Design review of a nanobody against bacterial phosphoenolpyruvate-protein phosphotransferase PtsP

Target sequence: MLKVLKRIVQEVTAARQLSEALGVLVQQINKAINAEAASVYLIDTKHAEYVLIATEGLNKQAQFRVRISLDSGLVGLVGRREEPINIEDAPAHPDFYHNPLLGEEHLKAFLGVPIIQHRKLYGVLIVQQAEQRHFDDTEESFLITLAAQLGGSLPTQRLQEN

Starting nanobody sequence: QVQLQESGGGLVQPGGSLRLSCAASGFTLTGLAMSWVRQAPGEGREWVSDISPSGRFRYYADSVKGRFTIARDNVKNTLYLLMDSLKSDDTAVYYCARIEIDEEVLEIDEYWGQGTQVTVSS

A model of the two together, with the target as the first chain:
């Protein structure tokens, strides 16, 4: 896990643009974790929404086009609690909000972690699987650590200055 | 001012080919994710293809996969859509779009061109 995490951080920081870096990230997460989907939402502060910036495993059409209110869905729950949310059956969860553009109808397991730097929420990192299960402690710790590294090492170092 | 200008549309027979161009002025395509979308008469907008800032990631709607190719030339500041094996269902106005992420204030905006008409008819 440590070697895989280091490789992912190195590949992500080599990209010069944020959207490119996040595309690399979700691809590498899917390879590292046996997950069917990995996704990153960033906050659009102007419109108070999460915007899907990158996904591997969900519909590519959804990138840049799915927007979720800050107070809605499991993504919003991750952001409001600012803590990992690990759910074995996402569609059954009371906060679940389905957007058919995503193509996530078959996915049950959900692990979402906040991307936070200097007490500011920048986004949410998510992995999903069809199997109804919790992600284990190793998988959860990996995602938490990766999200913390993203807050400090993305090409947009201005996220760190304030 | 910031402008996206599509060109290369026209009337073509089924099975034909077209190459659409989208020229950017007032900004550089370097560093931006770009998209093609289309809108047929009486329909909503349909996503066609995305390309990442470096061109490393290219994605296509199922309806065009294998027939269309997205490409970028950052030196010429131009986005392309190469369209082969055209069908009547491809008849639409085609728009290029840029996605801008303002990293200073975390604002994400999408900007559209003027559109170019593609008509596939016998």
């Amino acid at each position: 896990m440590l070697k895989v995490l280091k490789r992912i951080v190195q590949e992500v920081t080599a990209a010069r643009q944020l959207s490119e870096a996040l595309g690399v990230l979700v691809q590498q997460i899917n390879k590292a974790i046996n997950a069917e989907a990995a996704s990153v939402y960033l906050i659009d502060t102007k419109h108070a929404e999460y915007v899907l910036i990158a996904t591997e495993g969900l519909n590519k059409q959804a990138q840049f086009r799915v927007r979720i209110s800050l107070d809605s869905g499991l993504v919003g729950l991750v952001g409001r609690r600012e803590e990992p949310i690990n759910i074995e059956d996402a569609p059954a969860h009371p906060d679940f909000y389905h957007n058919p553009l995503l193509g996530e109808e078959h996915l049950k397991a959900f692990l979402g972690v906040p991307i936070i730097q200097h007490r500011k929420l920048y986004g949410v990192l998510i992995v999903q699987q069809a199997e109804q299960r919790h992600f284990d402690d190793t998988e959860e710790s990996f995602l938490i650590t990766l999200a913390a590294q993203l807050g400090g090492s993305l090409p947009t170092q201005r996220l760190q200055e304030n | 001012q910031v402008q996206l200008q599509e060109s290369g549309g026209g009337l073509v027979q089924p099975g034909g080919s077209l190459r659409l161009s989208c020229a950017a002025s007032g900004f550089t395509l370097t560093g931006l994710a770009m998209s093609w979308v289309r809108q047929a008469p009486g329909e909503g907008r349909e996503w066609v293809s995305d390309i990442s800032p470096s061109g490393r990631f290219r994605y296509y709607a199922d309806s065009v996969k294998g027939r269309f190719t997205i490409a970028r030339d950052n030196v010429k500041n131009t986005l392309y859509l190469l369209m082969d094996s055209l069908k009547s269902d491809d008849t639409a106005v085609y728009y290029c779009a840029r996605i801008e992420i303002d990293e200073e204030v975390l604002e994400i905006d999408e900007y559209w061109g003027q559109g170019t008409q593609v008509t596939v008819s016998s």

All structures here were predicted, and the binding outcomes were computed from their interfaces rather than measured.

Step 1. On this prediction, p.Val105Ala would make binding much weaker. In the parent sequence, Val105 in the nanobody's CDR3 made a backbone hydrogen bond to target Thr45, but the mutant could not be placed reliably on the target. Alanine keeps the same backbone groups, so the branched valine may have helped hold the loop in shape. The mutation was dropped.

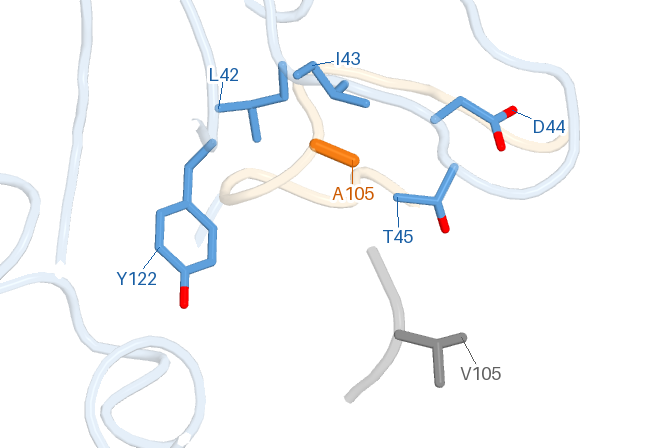
p.Val105Ala overlaid on the parent pose, with the old side chain gray, the new one orange and target residues, including Asp44, Thr45 and Tyr122, blue. Only one of the repeated predictions is pictured each time, with dashes for its possible hydrogen bonds; the text goes by what most predictions agree on, which may be fewer bonds.

Step 2. Following p.Phe57Tyr and p.Glu103Arg, the complex was predicted to be much less stable. CDR2 Phe57 had rested on target Gly23 and Val24, while CDR3 Glu103 had touched target Leu18 and made a backbone hydrogen bond to Arg158. No dependable binding mode emerged. An added hydroxyl against a nonpolar patch or a positive charge near Arg158 could have been responsible, and neither mutation was kept.

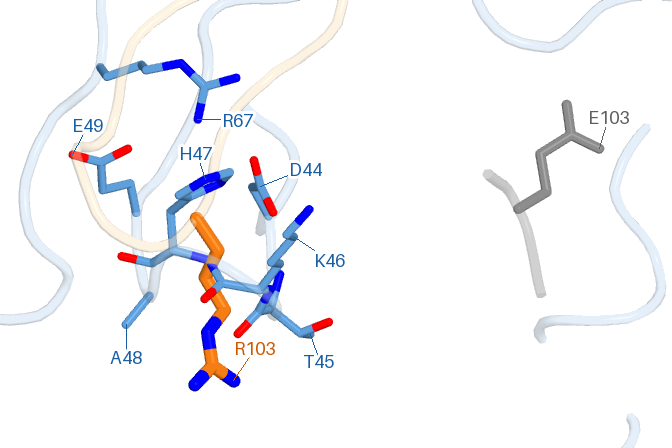
p.Glu103Arg overlaid on the parent pose, with target Asp44, Lys46, Glu49 and Arg67.

Step 3. The binder was modified through p.Ile99Tyr, and its predicted affinity rose sharply. CDR3 Ile99 had lain against target Phe64. Tyrosine preserved that contact and added a hydrogen bond to target Arg65, suggesting that a ring with a polar tip suited these aromatic and charged neighbours. Binder Glu103, Leu106 and Ile108 gained packing with target Arg158, Lys120 and Leu42, respectively, although binder Glu110 lost its salt bridge to Arg65. This variant became the parent sequence.

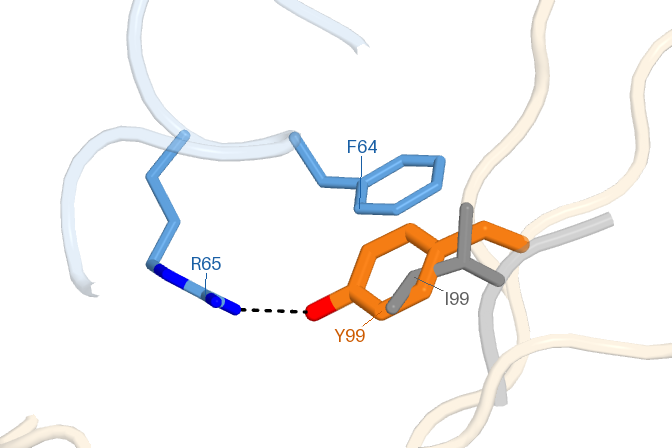
p.Ile99Tyr with target Phe64 and Arg65.

Step 4. As modelled, p.Gly31Leu with p.Leu106Asn would make binding much stronger. CDR3 Asn106 gave up leucine's packing with target Ile43, Thr45 and Lys120, but kept the backbone bonds to Thr45 and the contact with Tyr122. It also hydrogen-bonded to the Ile43 backbone, which a leucine side chain cannot do. In CDR1, position 31 merely went from grazing target Gln17 to grazing Ser19, but neighbouring Leu32 gained a backbone hydrogen bond to Ser19 and packing with Ser19 and Phe64. Binder Ile101 lost contact with target Ile53. Either mutation could have driven the gain, and both entered the parent sequence.

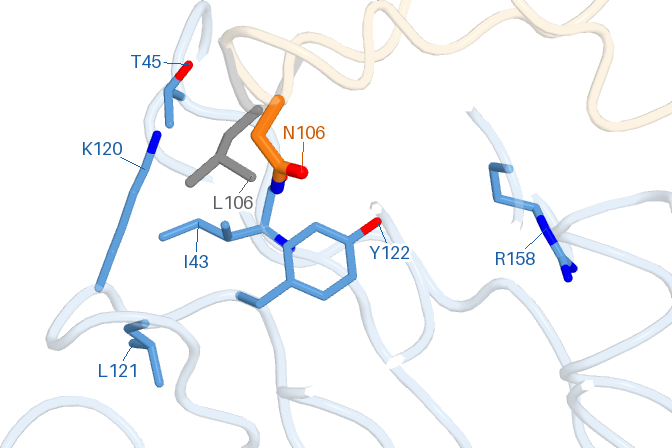
p.Leu106Asn with target Ile43, Thr45, Lys120 and Tyr122.

Step 5. Following p.Pro53His, the computed complex was less stable. CDR2 Pro53 had fitted against target Gln17 and Glu20, whereas histidine kept only Gln17. Losing the Glu20 contact, and perhaps proline's restraint on the loop, may explain the decline. Proline was retained.

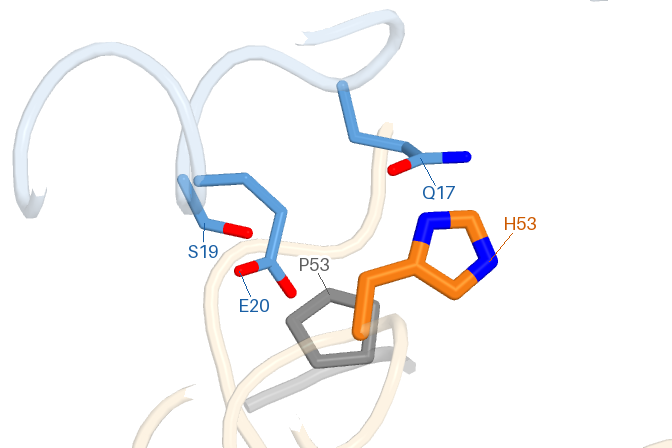
p.Pro53His with target Gln17, Ser19 and Glu20.

Step 6. Through p.Glu103Ile and p.Glu107Arg, CDR3 was modified, and predicted affinity fell. Ile103 kept the contacts with target Leu18 and Arg158 and also reached Leu42, Tyr122 and Leu154. Arg107 still lay against target Lys46, but now brought like charges together. Binder Ile101 and Glu104 gained contacts, while binder Leu32 lost its hold on target Ser19 and Phe64. Repulsion or the CDR1 loss may have outweighed the extra packing, and the pair was discarded.

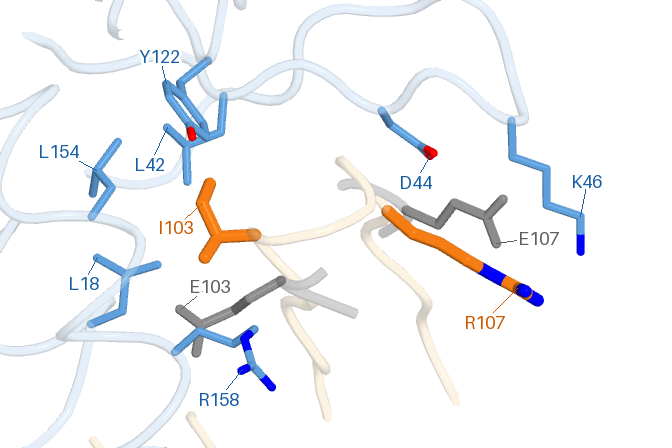
p.Glu103Ile and p.Glu107Arg with target Leu18, Leu42, Lys46, Tyr122, Leu154 and Arg158.

Step 7. On this prediction, p.Ser54Asp and p.Glu107Met would make binding far weaker. CDR2 Ser54 had hydrogen-bonded to target Glu20 through both backbone and side chain, and CDR3 Glu107 had lain against target Lys46. The variant had no convincing placement. Aspartate probably repelled Glu20, though removing the negative charge beside Lys46 could also have mattered. The parent sequence stood.

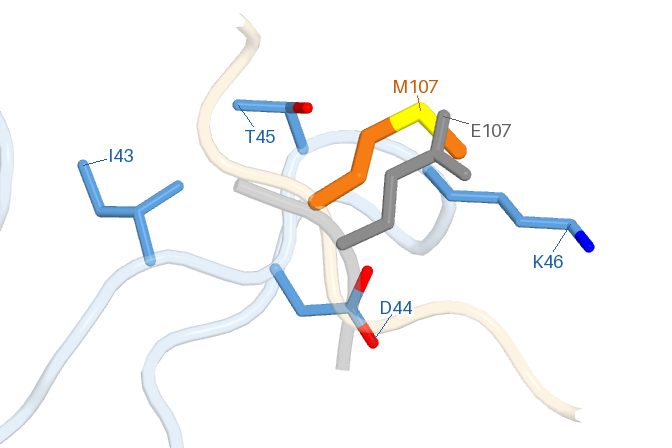
p.Glu107Met with target Ile43, Asp44, Thr45 and Lys46.

Step 8. After p.Asn106Thr and p.Ile108Val, the modelled complex was much less stable. CDR3 Asn106 had bonded to target Ile43 and Thr45, while Ile108 had covered target Leu42, Asp44 and Val51 and made backbone hydrogen bonds to Asp44 and Arg67. Neither replacement held a consistent contact. The nanobody shifted, separating its Trp47, Tyr99 and Val105 from their interactions with target Lys60, Arg65 and Thr45, respectively. This stretch appeared to need a close fit, and both mutations were dropped.

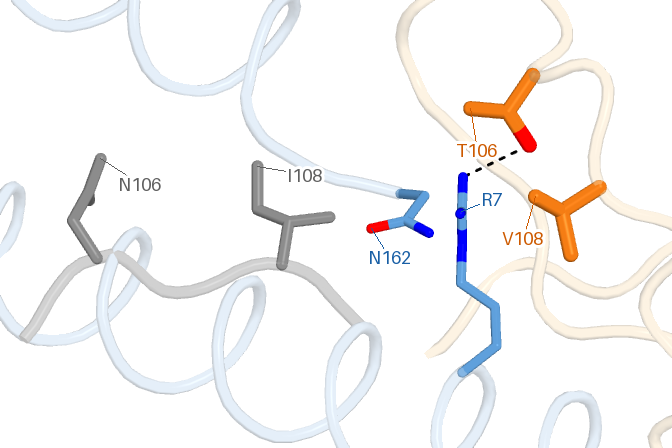
p.Asn106Thr and p.Ile108Val, with the parent binder overlaid on the new pose and target Arg7 and Asn162 drawn.

Step 9. The binder received p.Arg56His and p.Glu103Tyr, and its expected affinity fell steeply. CDR2 position 56 remained marginal, going from brushing target Glu20 and Val24 to brushing Glu20 alone. CDR3 Tyr103 added target Leu154 to the Leu18 and Arg158 contacts, and binder Glu104 and Asn106 gained hydrogen bonds. However, binder Leu32 lost target Ser19, and binder Ser52 lost its packing against Glu20. These losses may have contributed, but did not clearly explain so large a fall. Neither mutation was adopted.

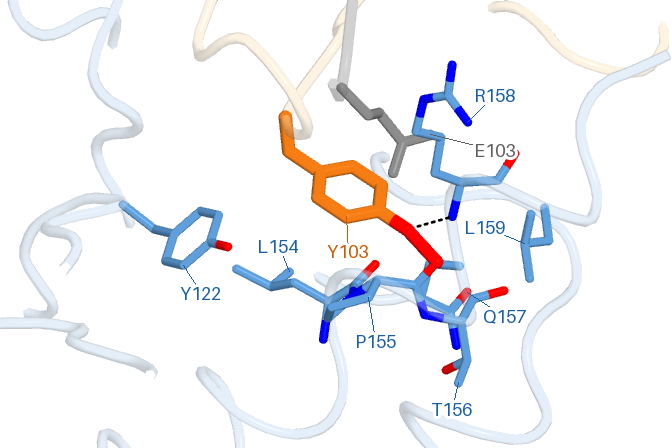
p.Glu103Tyr with target Tyr122, Leu154 and Arg158.

Step 10. As computed, p.Leu31Tyr with p.Ser52Asn would make binding much weaker. CDR1 Leu31 had only skimmed target Ser19, whereas CDR2 Ser52 had sat against target Glu20 and hydrogen-bonded to it. The mutant's position on the target was uncertain. Either larger side chain might have crowded this helix, and the parent sequence was unchanged.

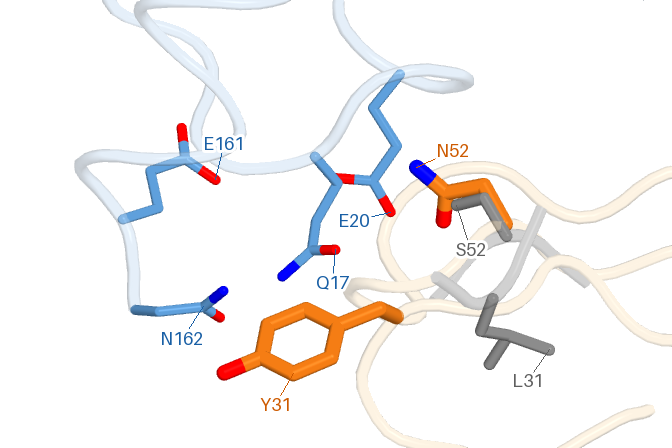
p.Leu31Tyr and p.Ser52Asn overlaid on the parent pose, with target Gln17, Glu20, Glu161 and Asn162.

Step 11. Following p.Ser54His and p.Gly55Asn, the predicted complex was far less stable. CDR2 Ser54 had bonded to target Glu20, with Gly55 at the fringe of the same residue. No reliable arrangement was found for the variant. Histidine may have been too bulky, or the turn may have needed glycine's flexibility. The pair was set aside.

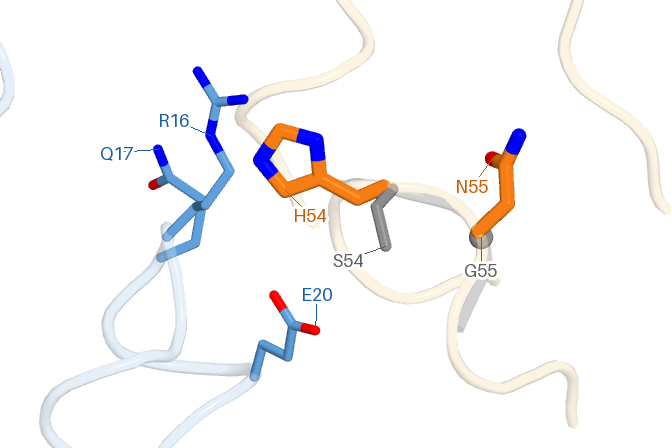
p.Ser54His and p.Gly55Asn with target Arg16, Gln17 and Glu20.

Step 12. Through p.Leu31Phe and p.Tyr99Asn the binder was modified, and its computed affinity dropped sharply. The variant could not be positioned with confidence. CDR1 Leu31 had made little contact with target Ser19, but CDR3 Tyr99 had engaged target Phe64 and Arg65. Losing that ring and its reach was a plausible cause, although an effect of Phe31 could not be excluded. Neither was carried forward.

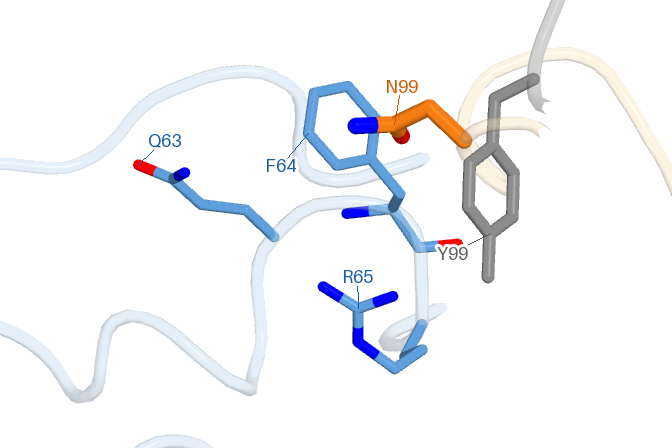
p.Tyr99Asn overlaid on the parent pose, with target Gln63, Phe64 and Arg65.

Step 13. On this prediction, p.Tyr99Ile would make binding much weaker. The reversion removed the ring that met target Phe64 and the hydroxyl available to Arg65, and left no trustworthy pose. Made alone, it supported the value of tyrosine seen in step 3, though the contacts did not explain why isoleucine had allowed a defined pose in the starting design. Tyrosine stayed.

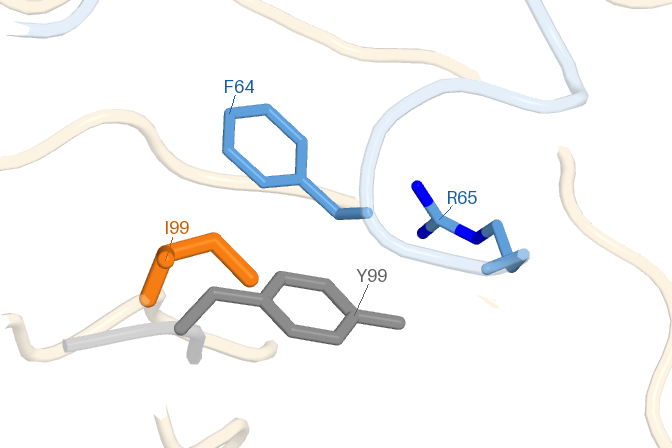
p.Tyr99Ile with target Phe64 and Arg65.

Step 14. Following p.Ser35Asp, the complex was expected to be less stable. CDR1 Ser35 had hydrogen-bonded to target Arg65, and aspartate turned this into a salt bridge. Binder Asp50 already paired with that arginine, so another carboxylate may have cost more in repulsion and lost hydration than it returned. Serine was retained.

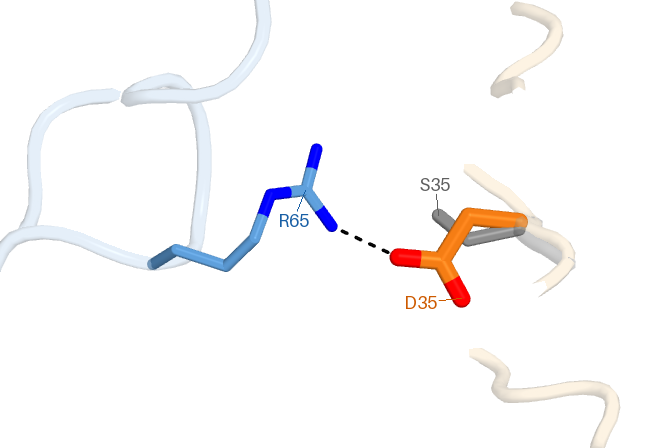
p.Ser35Asp with target Arg65.

Step 15. The binder was altered by p.Ile108His, and its modelled affinity fell greatly. CDR3 Ile108 had packed against target Leu42, Asp44 and Val51, while the histidine variant had no well-defined placement. A flat, polar ring probably matched this largely aliphatic patch poorly. The mutation was dropped.

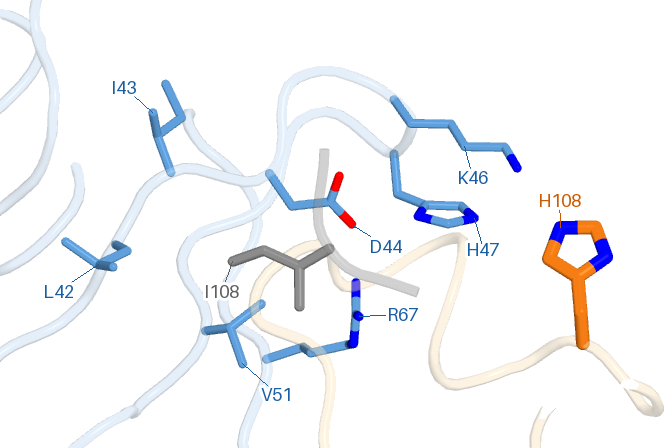
p.Ile108His overlaid on the parent pose, with target Leu42, Asp44, Val51 and Arg67.

Step 16. As predicted here, p.Arg56Leu with p.Ile108Trp would make binding far weaker. CDR2 Arg56 had been peripheral to target Glu20 and Val24, whereas CDR3 Ile108 had been seated on target Leu42 and Val51. No credible complex emerged. Tryptophan may have been too large for that seat, although the mutation at 56 was not tested separately. The parent sequence stood.

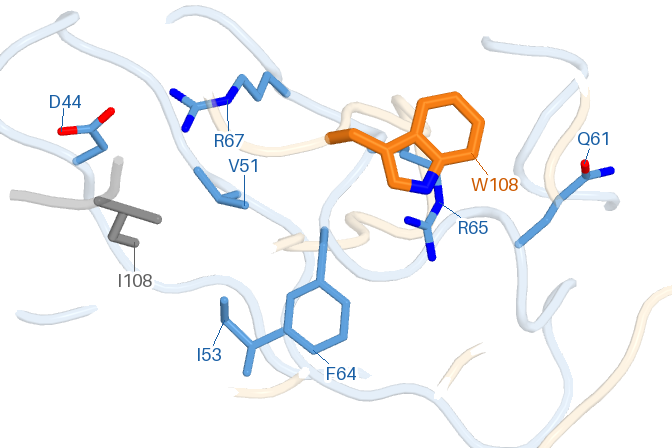
p.Ile108Trp overlaid on the parent pose, with target Asp44, Val51, Ile53 and Arg67.

Step 17. After p.Asp50Lys and p.Ser54Thr, the computed complex was much less stable. In CDR2, Asp50 had formed a salt bridge with target Arg65, and Ser54 had bonded to target Glu20. The variant's binding mode was unresolved. Reversing the charge beside Arg65 was the likelier cause, but threonine's extra methyl could also have interfered. Both were discarded.

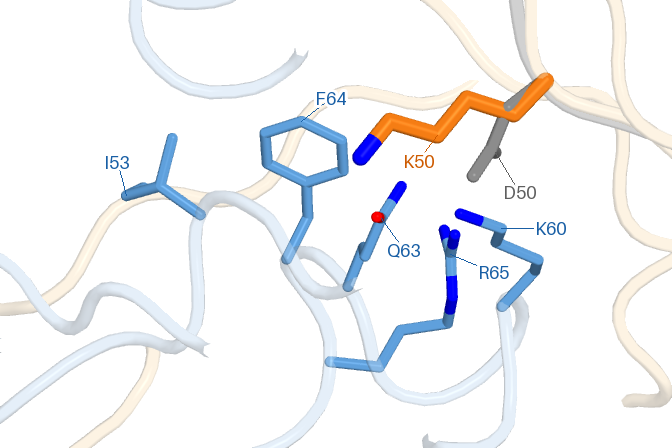
p.Asp50Lys overlaid on the parent pose, with target Lys60, Phe64 and Arg65.

Step 18. The binder was modified through p.Ser54Gly, and its predicted affinity held roughly steady. Glycine lost the side-chain hydrogen bond to target Glu20 but kept the backbone one. Binder Gly55 and Arg56 gained backbone bonds to Glu20, and Arg56 settled against target Val24, which apparently compensated. With no clear gain, the parent sequence was kept.

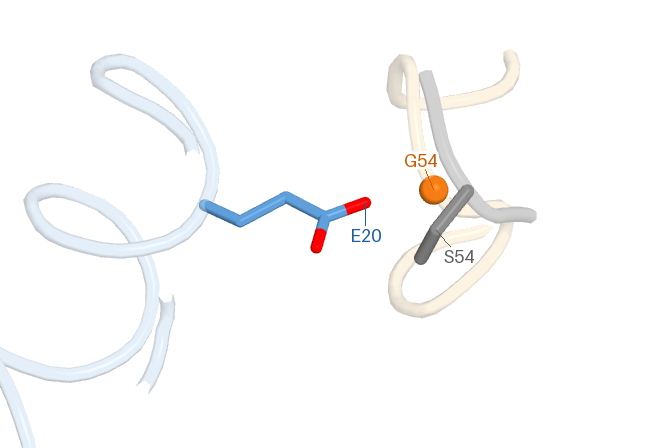
p.Ser54Gly with target Glu20.

The best design overall came from step 4 and carried p.Gly31Leu, p.Ile99Tyr and p.Leu106Asn. It had a confidently modelled interface and was predicted to bind much more strongly than the starting nanobody.

Final sequence: QVQLQESGGGLVQPGGSLRLSCAASGFTLTLLAMSWVRQAPGEGREWVSDISPSGRFRYYADSVKGRFTIARDNVKNTLYLLMDSLKSDDTAVYYCARYEIDEEVNEIDEYWGQGTQVTVSS

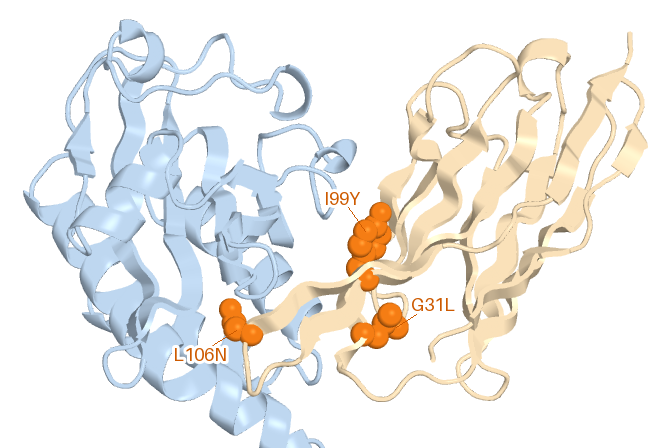
The whole final complex, with the target pale blue, the binder pale orange and the side chains from p.Gly31Leu, p.Ile99Tyr and p.Leu106Asn as orange spheres.

At target Phe64 and Arg65, the predictions favored tyrosine at binder position 99, the only gain traced to a single mutation. Around it they favored neutral Ser35 over aspartate, with acidic Asp50 supplying the salt bridge. Binder Trp47 and Tyr59 covered nearby target Lys60 but were never varied.

Along target Leu42 to Lys46, the favored CDR3 combined backbone hydrogen bonds with closely fitting side chains: branched Val105, an amide at 106, acidic Glu107 and aliphatic Ile108. Asn106 arrived together with Leu31, so the evidence supported them as a pair. Around target Glu20, the predictions favored a compact CDR2, with Ser52, Pro53 and serine or glycine at 54, flanked by nonpolar packing from binder Leu32 and Phe57.

The predictions disfavored variants that placed like charges near target Glu20, Lys46, Arg65 or Arg158, enlarged binder positions 52 to 55, shortened Val105 or replaced Ile108, though much of that evidence came from paired mutations. Extra contacts were not enough in themselves: both variants that broadened packing at binder position 103 also loosened Leu32 and were predicted to bind more weakly.